# Mutations in a minibinder designed against an anti-sigma factor antagonist

The target is an anti-sigma factor antagonist from Streptosporangiaceae, or possibly one domain of that protein.

Target sequence: MTMLSLTTTDHPAVTVITLDGEIDVLTADHLRQSIDQALARGRSRLVIDAAGLGFCDSGGLHTLIAGQRRATSAGGWLHLAHAHGYLQRLLELTQLIELFPRDPQLERLLRR

The site includes a helical stretch of the target bearing Ser58, Leu61, His62 and Arg69, and a second bearing Tyr86, Arg89, Leu90, Leu93 and Thr94. Loop residues such as Glu22, Phe55, Gly85 and Gln95 border them. The binder, 79 residues long, meets this surface with three strands and nearby loops.

Starting binder sequence: MSERERRPRYRLLVSPDAVIISPLDPDDYDSLLFIAIRGPGLLADEFEVEEITEAEARRIAEEAERSYEAAHRFLDRRR

This is the structural model for those sequences.
Amino acid sequence: MTMLSLTTTDHPAVTVITLDGEIDVLTADHLRQSIDQALARGRSRLVIDAAGLGFCDSGGLHTLIAGQRRATSAGGWLHLAHAHGYLQRLLELTQLIELFPRDPQLERLLRR
Amino acid sequence: MSERERRPRYRLLVSPDAVIISPLDPDDYDSLLFIAIRGPGLLADEFEVEEITEAEARRIAEEAERSYEAAHRFLDRRR
């Protein structure tokens, strides 16, 4: 059974969406909705904290890329924190690592 | 068909468990990105990689629910 929990926290400089669980065709829409909701309230500097993300398929990657495009179009950005496992491998295979640069200082701040 | 349409624009990556089409230029994120994974796992094993044209990439992607089999047939014919 696929489960995904999302927690959104608005900090002064960024909005962090924290993922716990798995992203696939059944749950990817939840991530898309969280990103859309943040953008709708004017939050265009987004961090997706993937430390608790155990699996990510093509739907998850499509959602992240679309979110990055929309955040950039809104004048901000979308970054990943703690990408690992399937997500990290998928980014490597598709040569998208540079689209989602690591920020070690931010990752330490998020305490994962 | 223009020279741009005949040039390789994409990478086709195929393994027993996955088919991926991604742009040769990773900054070209408005272009086609297609990913089909047969099972729950994305294998770390080797992928067969081929540079393909935009027309080839769109043809494979247009068979989205069937693209796994189409990509394998494509590679089999190039052997």

All structures and binding outcomes here come from prediction, and none has been measured. Each step mutates the running best, initially the starting binder, and is compared with it.

## Step 1. Leu42Val

Binder Leu42, in a loop, rests against target Tyr86 and Leu90. Shortening it to valine is predicted to leave binding about unchanged, and the starting design remains the running best. Val42 only grazes Tyr86 and no longer reaches Leu90, so a smaller hydrophobic residue seems tolerable here.

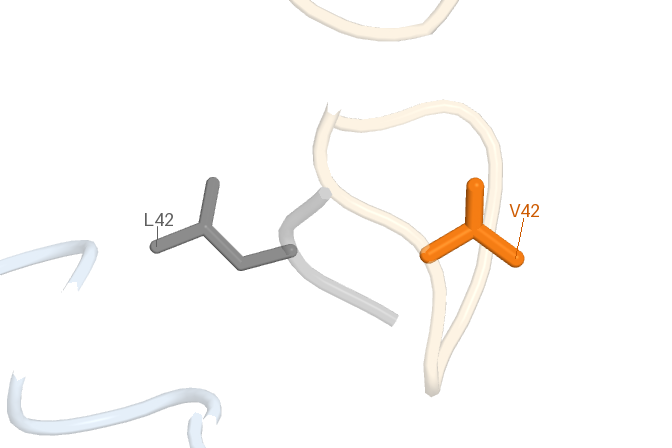
Leu42Val, with the old binder laid onto the new pose, the old side chain gray and the new one orange; target residues, blue in close-ups, are too distant to appear here. The close-ups each come from a single predicted structure, whose polar contacts are dashed; the text counts only contacts that most of the models share.

## Step 2. Ser22Gln

In the binder's second strand, Ser22 lies against target Thr94. Glutamine is predicted to impair binding and is not kept. The complex cannot be modelled reliably, so its contacts are unknown, but the longer side chain may lack room beside Thr94.

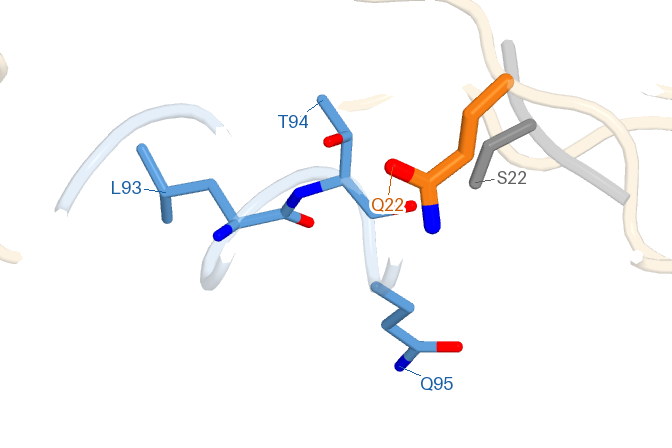
Ser22Gln with target Leu93, Thr94 and Gln95.

## Step 3. Ser22Leu/Ala44Ile

Ser22, next to target Thr94, changes together with binder loop residue Ala44, whose backbone hydrogen-bonds to target Arg89. The pair is predicted to impair binding and is dropped. Again the binder's placement is uncertain. Crowding at position 22 would agree with step 2, although Ile44 could also be responsible.

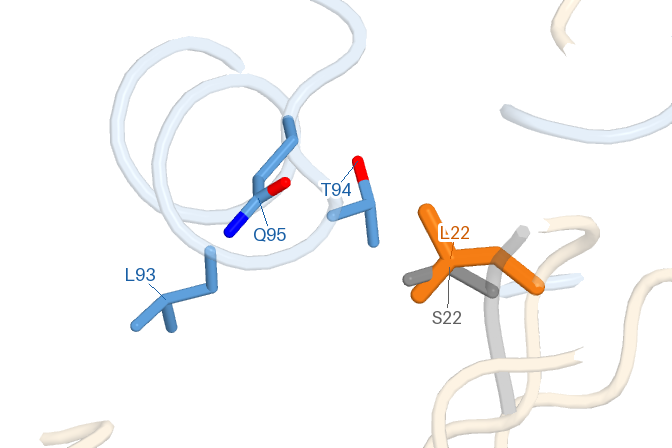
Ser22Leu with target Leu93, Thr94 and Gln95.

## Step 4. Ile35Thr

Ile35, in the binder's third strand, contacts target Ser58, Leu61 and Leu90. Threonine is predicted to improve binding, and this design becomes the running best.

Thr35 gives up the leucine contacts but stays against Ser58, hydrogen-bonding to its side chain and backbone, with the binder's backbone also taking part. Threonine keeps the branched shape that suits a strand and adds a hydroxyl, which probably matches the target serine better than a purely hydrocarbon side chain does.

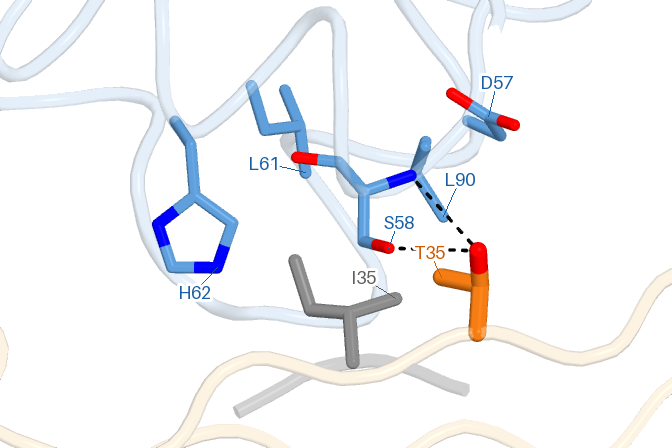
Ile35Thr with target Asp57, Ser58, Leu61, His62 and Leu90.

## Step 5. Arg38Pro

Binder loop residue Arg38 has no persistent contact with the target. With proline there, the mutation is predicted to impair binding, and Arg38 stays.

Pro38 makes no lasting contact either, but its neighbors are affected. Binder Thr35 loses its backbone hydrogen bond to target Ser58, and binder Ile37 leaves target Asp57. Binder Tyr29 shifts from target Arg69 to Leu96. Proline's restricted backbone may distort the end of the third strand.

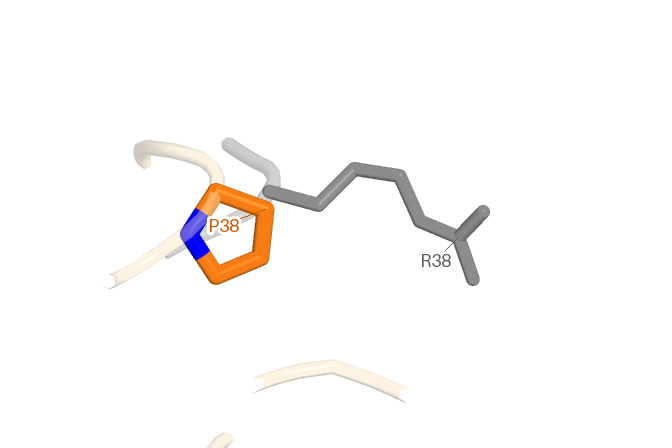
Arg38Pro, with no target residue near enough to be drawn.

## Step 6. Leu13Val/Gly39Arg

Leu13, in the binder's first strand, contacts target Leu93, while Gly39, in a binder loop, just brushes target Tyr86. Together the mutations are predicted to improve binding, and both enter the running best.

Val13 still meets Leu93. Arg39 forms a salt bridge with target Glu22 and lies against Phe55 and Tyr86. Elsewhere, binder Ile20 gains contact with Leu93, and the backbone of binder Asp45 loses its hydrogen bond to target Arg89. Arginine plausibly suits this spot because its long side chain can rest on aromatic rings while its charged tip reaches the glutamate, but this step cannot separate its contribution from that of Val13.

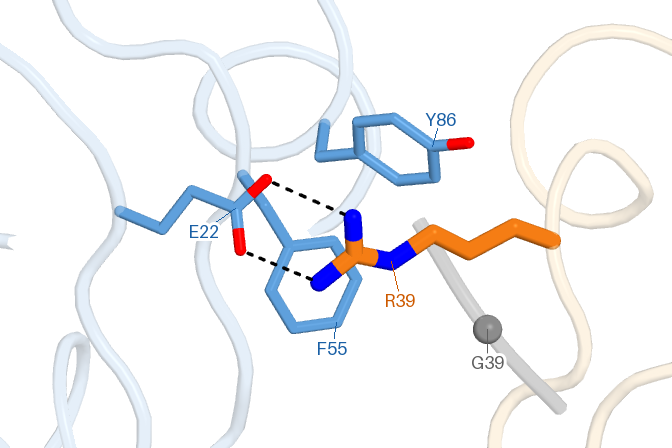
Gly39Arg with target Glu22, Phe55 and Tyr86.

## Step 7. Arg39Pro/Leu42Asp

Binder Arg39 engages target Glu22, Phe55 and Tyr86, and Leu42 now touches target Tyr86, Arg89 and Leu90. Replacing both is predicted to impair binding, so the running best stands.

Pro39 has no stable partner, and Asp42 only skims Tyr86. Binder Leu43 moves from target Gly85 toward Arg89 and Leu90. Losing the salt bridge and placing a carboxylate by a largely hydrophobic patch are both plausible costs, and their shares are unknown.

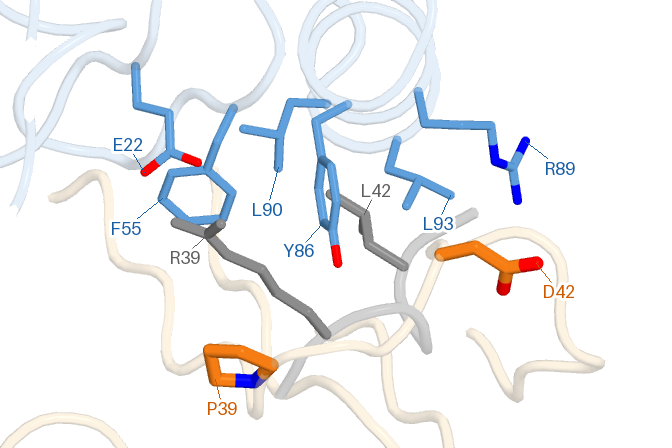
Arg39Pro/Leu42Asp with target Glu22, Phe55, Tyr86, Arg89, Leu90 and Leu93.

## Step 8. Ser22Thr

This mutation adds a methyl group to binder Ser22, which adjoins target Thr94. It is predicted to impair binding severely and is discarded.

Thr22 still touches Thr94, but binder Arg11 loses its hydrogen bond to that residue's backbone. Binder Thr35 loses a hydrogen bond to target Ser58, and Arg39 leaves target Tyr86, while binder Leu43 and Ala44 gain contact with target Arg89. Every larger residue tried at position 22 has fared worse, suggesting a fit so close that extra bulk displaces the binder.

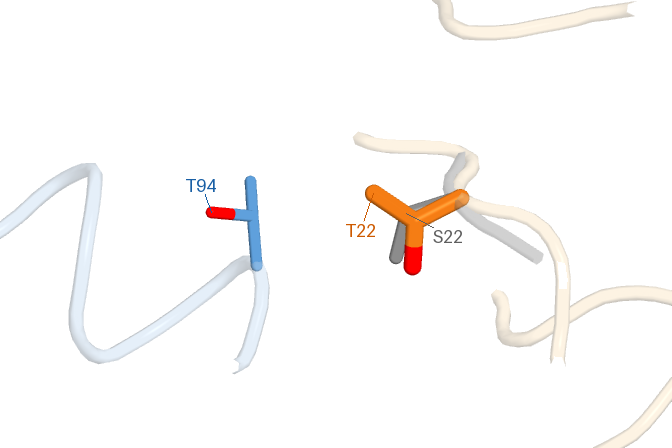
Ser22Thr with target Thr94.

## Step 9. Ile20Tyr

Ile20, in the binder's second strand, sits against target Leu90 and Leu93. Tyrosine is predicted to impair binding greatly, and isoleucine is retained. No dependable model of the complex emerges. A large ring with a polar tip may simply not fit against these leucines.

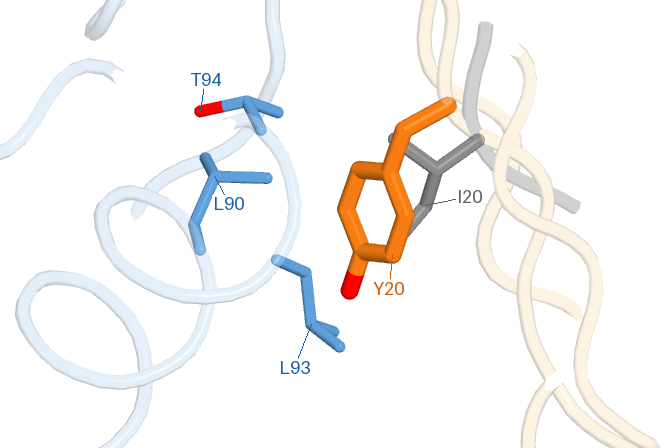
Ile20Tyr with target Leu90, Leu93 and Thr94.

## Step 10. Leu43Tyr

Binder loop residue Leu43 contacts target Gly85 and Tyr86. The change to tyrosine is predicted to impair binding and is not carried forward.

Tyr43 keeps those partners, hydrogen-bonds to their backbones and reaches target Arg89, which also gains a hydrogen bond from the backbone of binder Leu42. These added contacts do not account for the result.

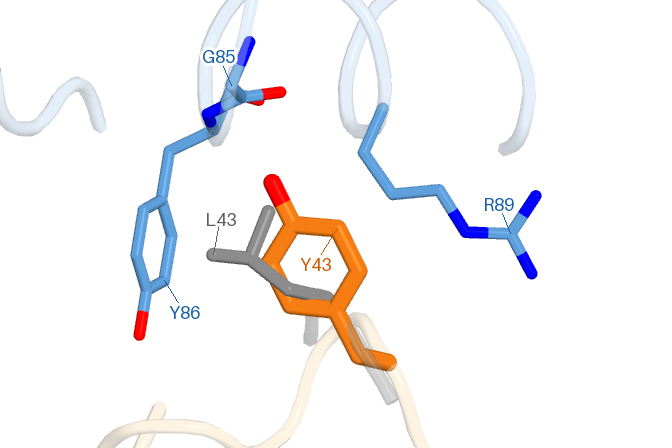
Leu43Tyr with target Gly85, Tyr86 and Arg89.

## Step 11. Phe34Tyr

Phe34, in the binder's third strand, makes only glancing contact with target Ser58. Adding a hydroxyl is predicted to impair binding, so phenylalanine remains. Tyr34 is equally peripheral, while binder Leu42 loses contact with target Leu90. The effect may be indirect, and the local contacts offer no explanation.

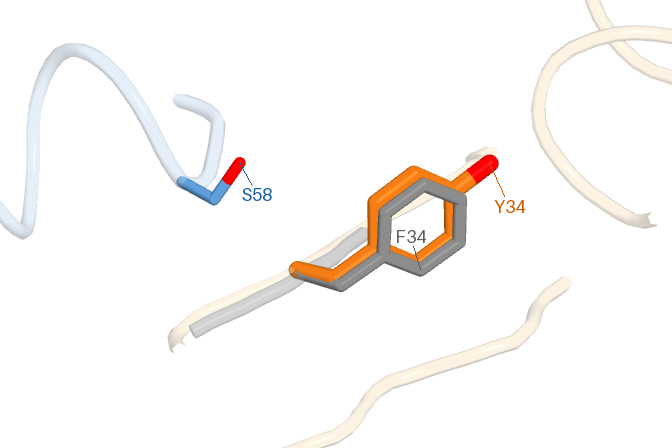
Phe34Tyr with target Ser58.

## Step 12. Asp45Glu

In the running best, binder loop residue Asp45 lies at the edge of contact with target Arg89. Lengthening it to glutamate is predicted to impair binding, and the mutation is set aside.

Glu45 forms no salt bridge and still only grazes Arg89. Binder Val13 and Leu42 lose contact with target Leu93 and Leu90, respectively. Poorer coverage of these leucines may be the cost, though its cause is unclear.

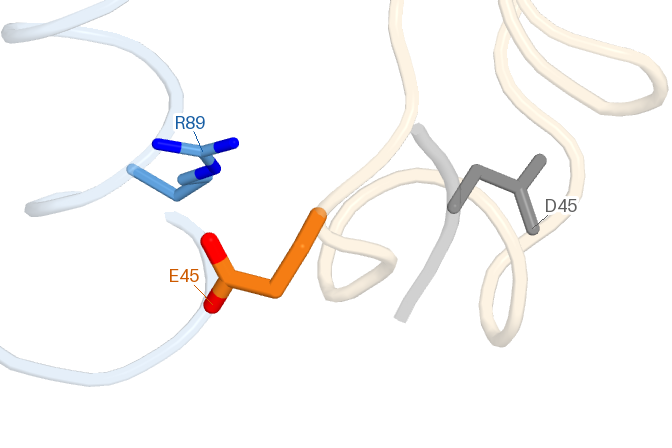
Asp45Glu with target Arg89, the old binder laid onto the new pose.

## Step 13. Thr35Val/Arg39Gly

Binder Thr35 hydrogen-bonds to target Ser58, and Arg39 spans target Glu22, Phe55 and Tyr86. The double mutation is predicted to impair binding sharply, and neither change is kept.

Val35 touches Ser58 and target Leu90 without hydrogen bonding, and Gly39 has no lasting contact. Binder Ser22 and Leu33 gain interactions with target Thr94, but binder Arg11, Val13 and Leu43 each lose one with the target. Removing both polar anchors probably explains the decline, though it cannot be divided between them.

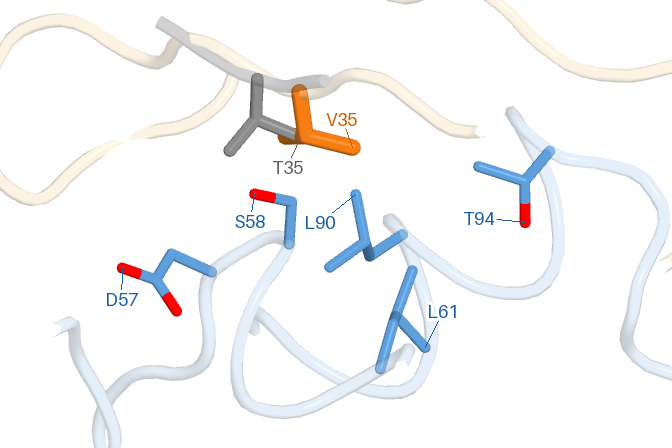
Thr35Val with target Asp57, Ser58, Leu61, Leu90 and Thr94.

## Step 14. Arg39Asp

Here binder Arg39, the partner of target Glu22, Phe55 and Tyr86, changes alone. Reversing its charge is predicted to impair binding greatly, and arginine stays.

Asp39 makes only a backbone hydrogen bond to Tyr86. Binder Pro40 and Leu43 pick up target Phe55 and Arg89, respectively, but binder Leu42 loses target Tyr86, Arg89 and Leu90. A short acid cannot cover the rings as arginine does and may be repelled by Glu22. Together with steps 6, 7 and 13, this suggests a preference for a long, positive side chain.

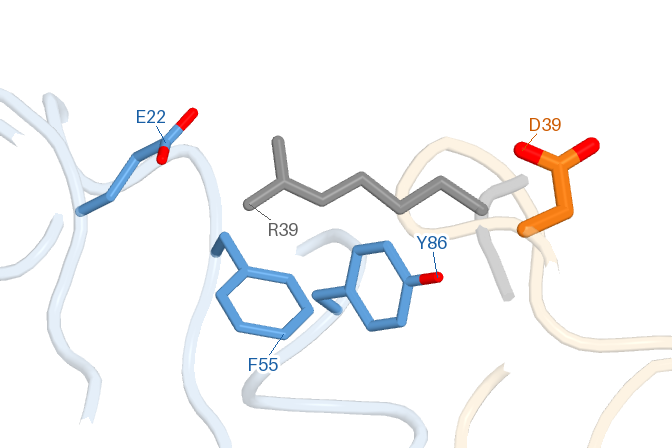
Arg39Asp with target Glu22, Phe55 and Tyr86.

## Step 15. Leu43Met

Binder Leu43, against target Gly85 and Tyr86, becomes unbranched methionine. This is predicted to impair binding, and the running best is unchanged. Met43 keeps Gly85 but trades Tyr86 for target Arg89. Since tyrosine also fared worse, the compact shape of leucine may suit this loop better than a longer side chain.

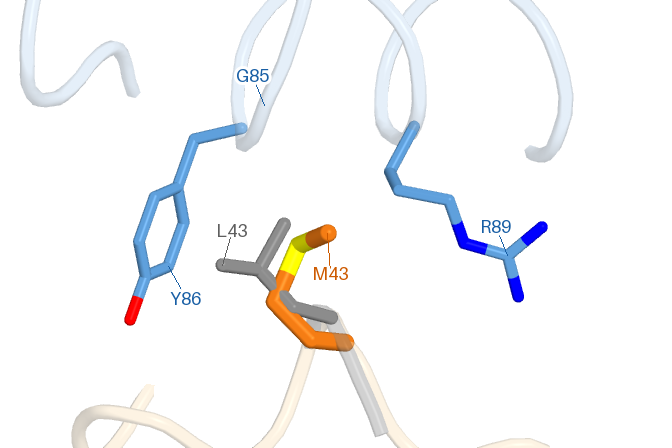
Leu43Met with target Gly85, Tyr86 and Arg89.

## Step 16. Tyr68Leu

Tyr68, in the binder's second helix, has no sustained contact with the target. Leucine is predicted to improve binding and joins the running best. Leu68 also stays off the target, so contacts do not explain the gain. Leucine favors helices and might steady the binder's fold, but that is conjecture.

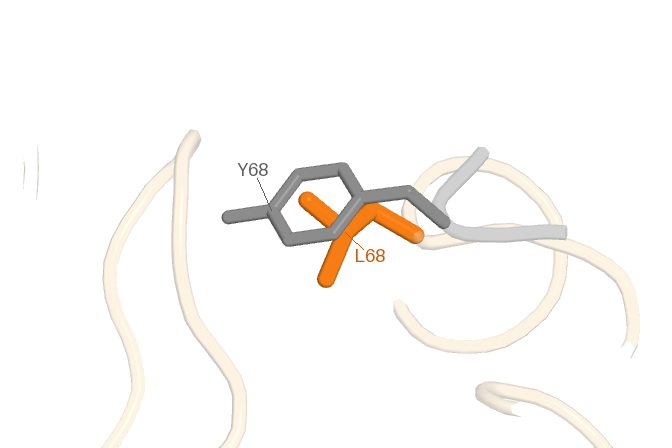
Tyr68Leu, with no target residue near enough to be drawn.

## Step 17. Leu33Arg

Leu33, in the binder's third strand, rests against target Leu61 and His62. Arginine is predicted to impair binding severely and is not adopted.

Arg33 leaves Leu61 and only brushes His62. Binder Thr35 loses its hydrogen bond to the backbone of target Ser58, and binder Ile37 and Leu43 lose target Phe55 and Gly85, respectively, although the backbone of binder Ala44 gains a hydrogen bond to target Arg89. A charged group probably fits poorly against Leu61 and unseats the strand.

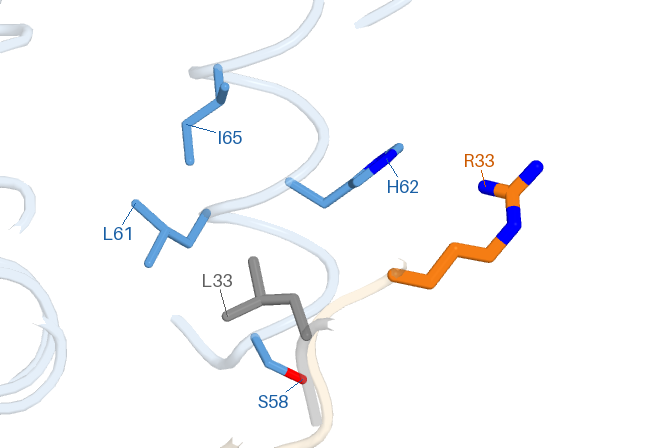
Leu33Arg with target Ser58, Leu61, His62 and Ile65.

## The final design

The best design overall, from step 16, carries Leu13Val/Ile35Thr/Gly39Arg/Tyr68Leu. It is predicted to bind far better than the starting design, and its interface is modelled with confidence.

Final binder sequence: MSERERRPRYRLVVSPDAVIISPLDPDDYDSLLFTAIRRPGLLADEFEVEEITEAEARRIAEEAERSLEAAHRFLDRRR

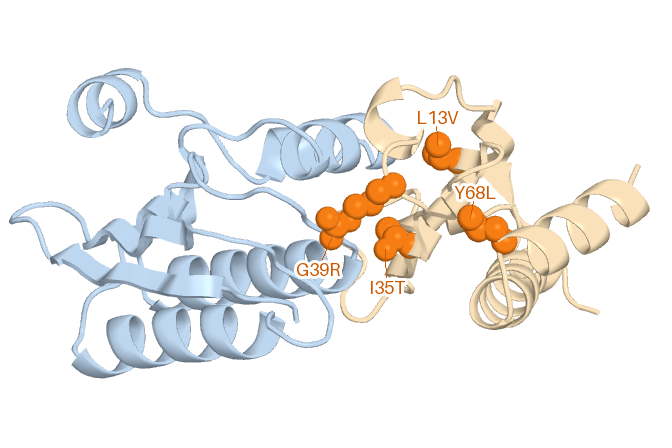
The final complex, with the target pale blue, the binder pale orange and side chains that differ from the start as orange spheres.

## What the predictions favor against this target

The predictions favor hydrophobic coverage of the target's leucines. Binder Val13, Ile20, Leu42 and Phe47 gather around target Leu90 and Leu93, while binder Leu33 covers target Leu61 and His62. Aliphatic side chains appear to suit positions 20 and 33, and leucine is preferred at binder position 43, beside target Gly85 and Tyr86. Valine is tolerated at 42 in the starting design.

Polar groups are favored where they have a specific partner: threonine at binder position 35 for target Ser58, and arginine at 39 for target Glu22, Phe55 and Tyr86. Binder Arg11 hydrogen-bonds to target Thr94 and Gln95, and binder Pro26, Asp27 and Tyr29 engage target Arg69, though these positions are untested. Leucine at binder position 68 is favored for reasons the interface does not reveal.

On the binder, the predictions argue against anything larger than serine at 22, tyrosine at 20, arginine at 33, proline at 38 and an acid at 39. Even the conservative Phe34Tyr and Asp45Glu are disfavored, and Leu43Tyr shows that added contacts need not mean better predicted binding.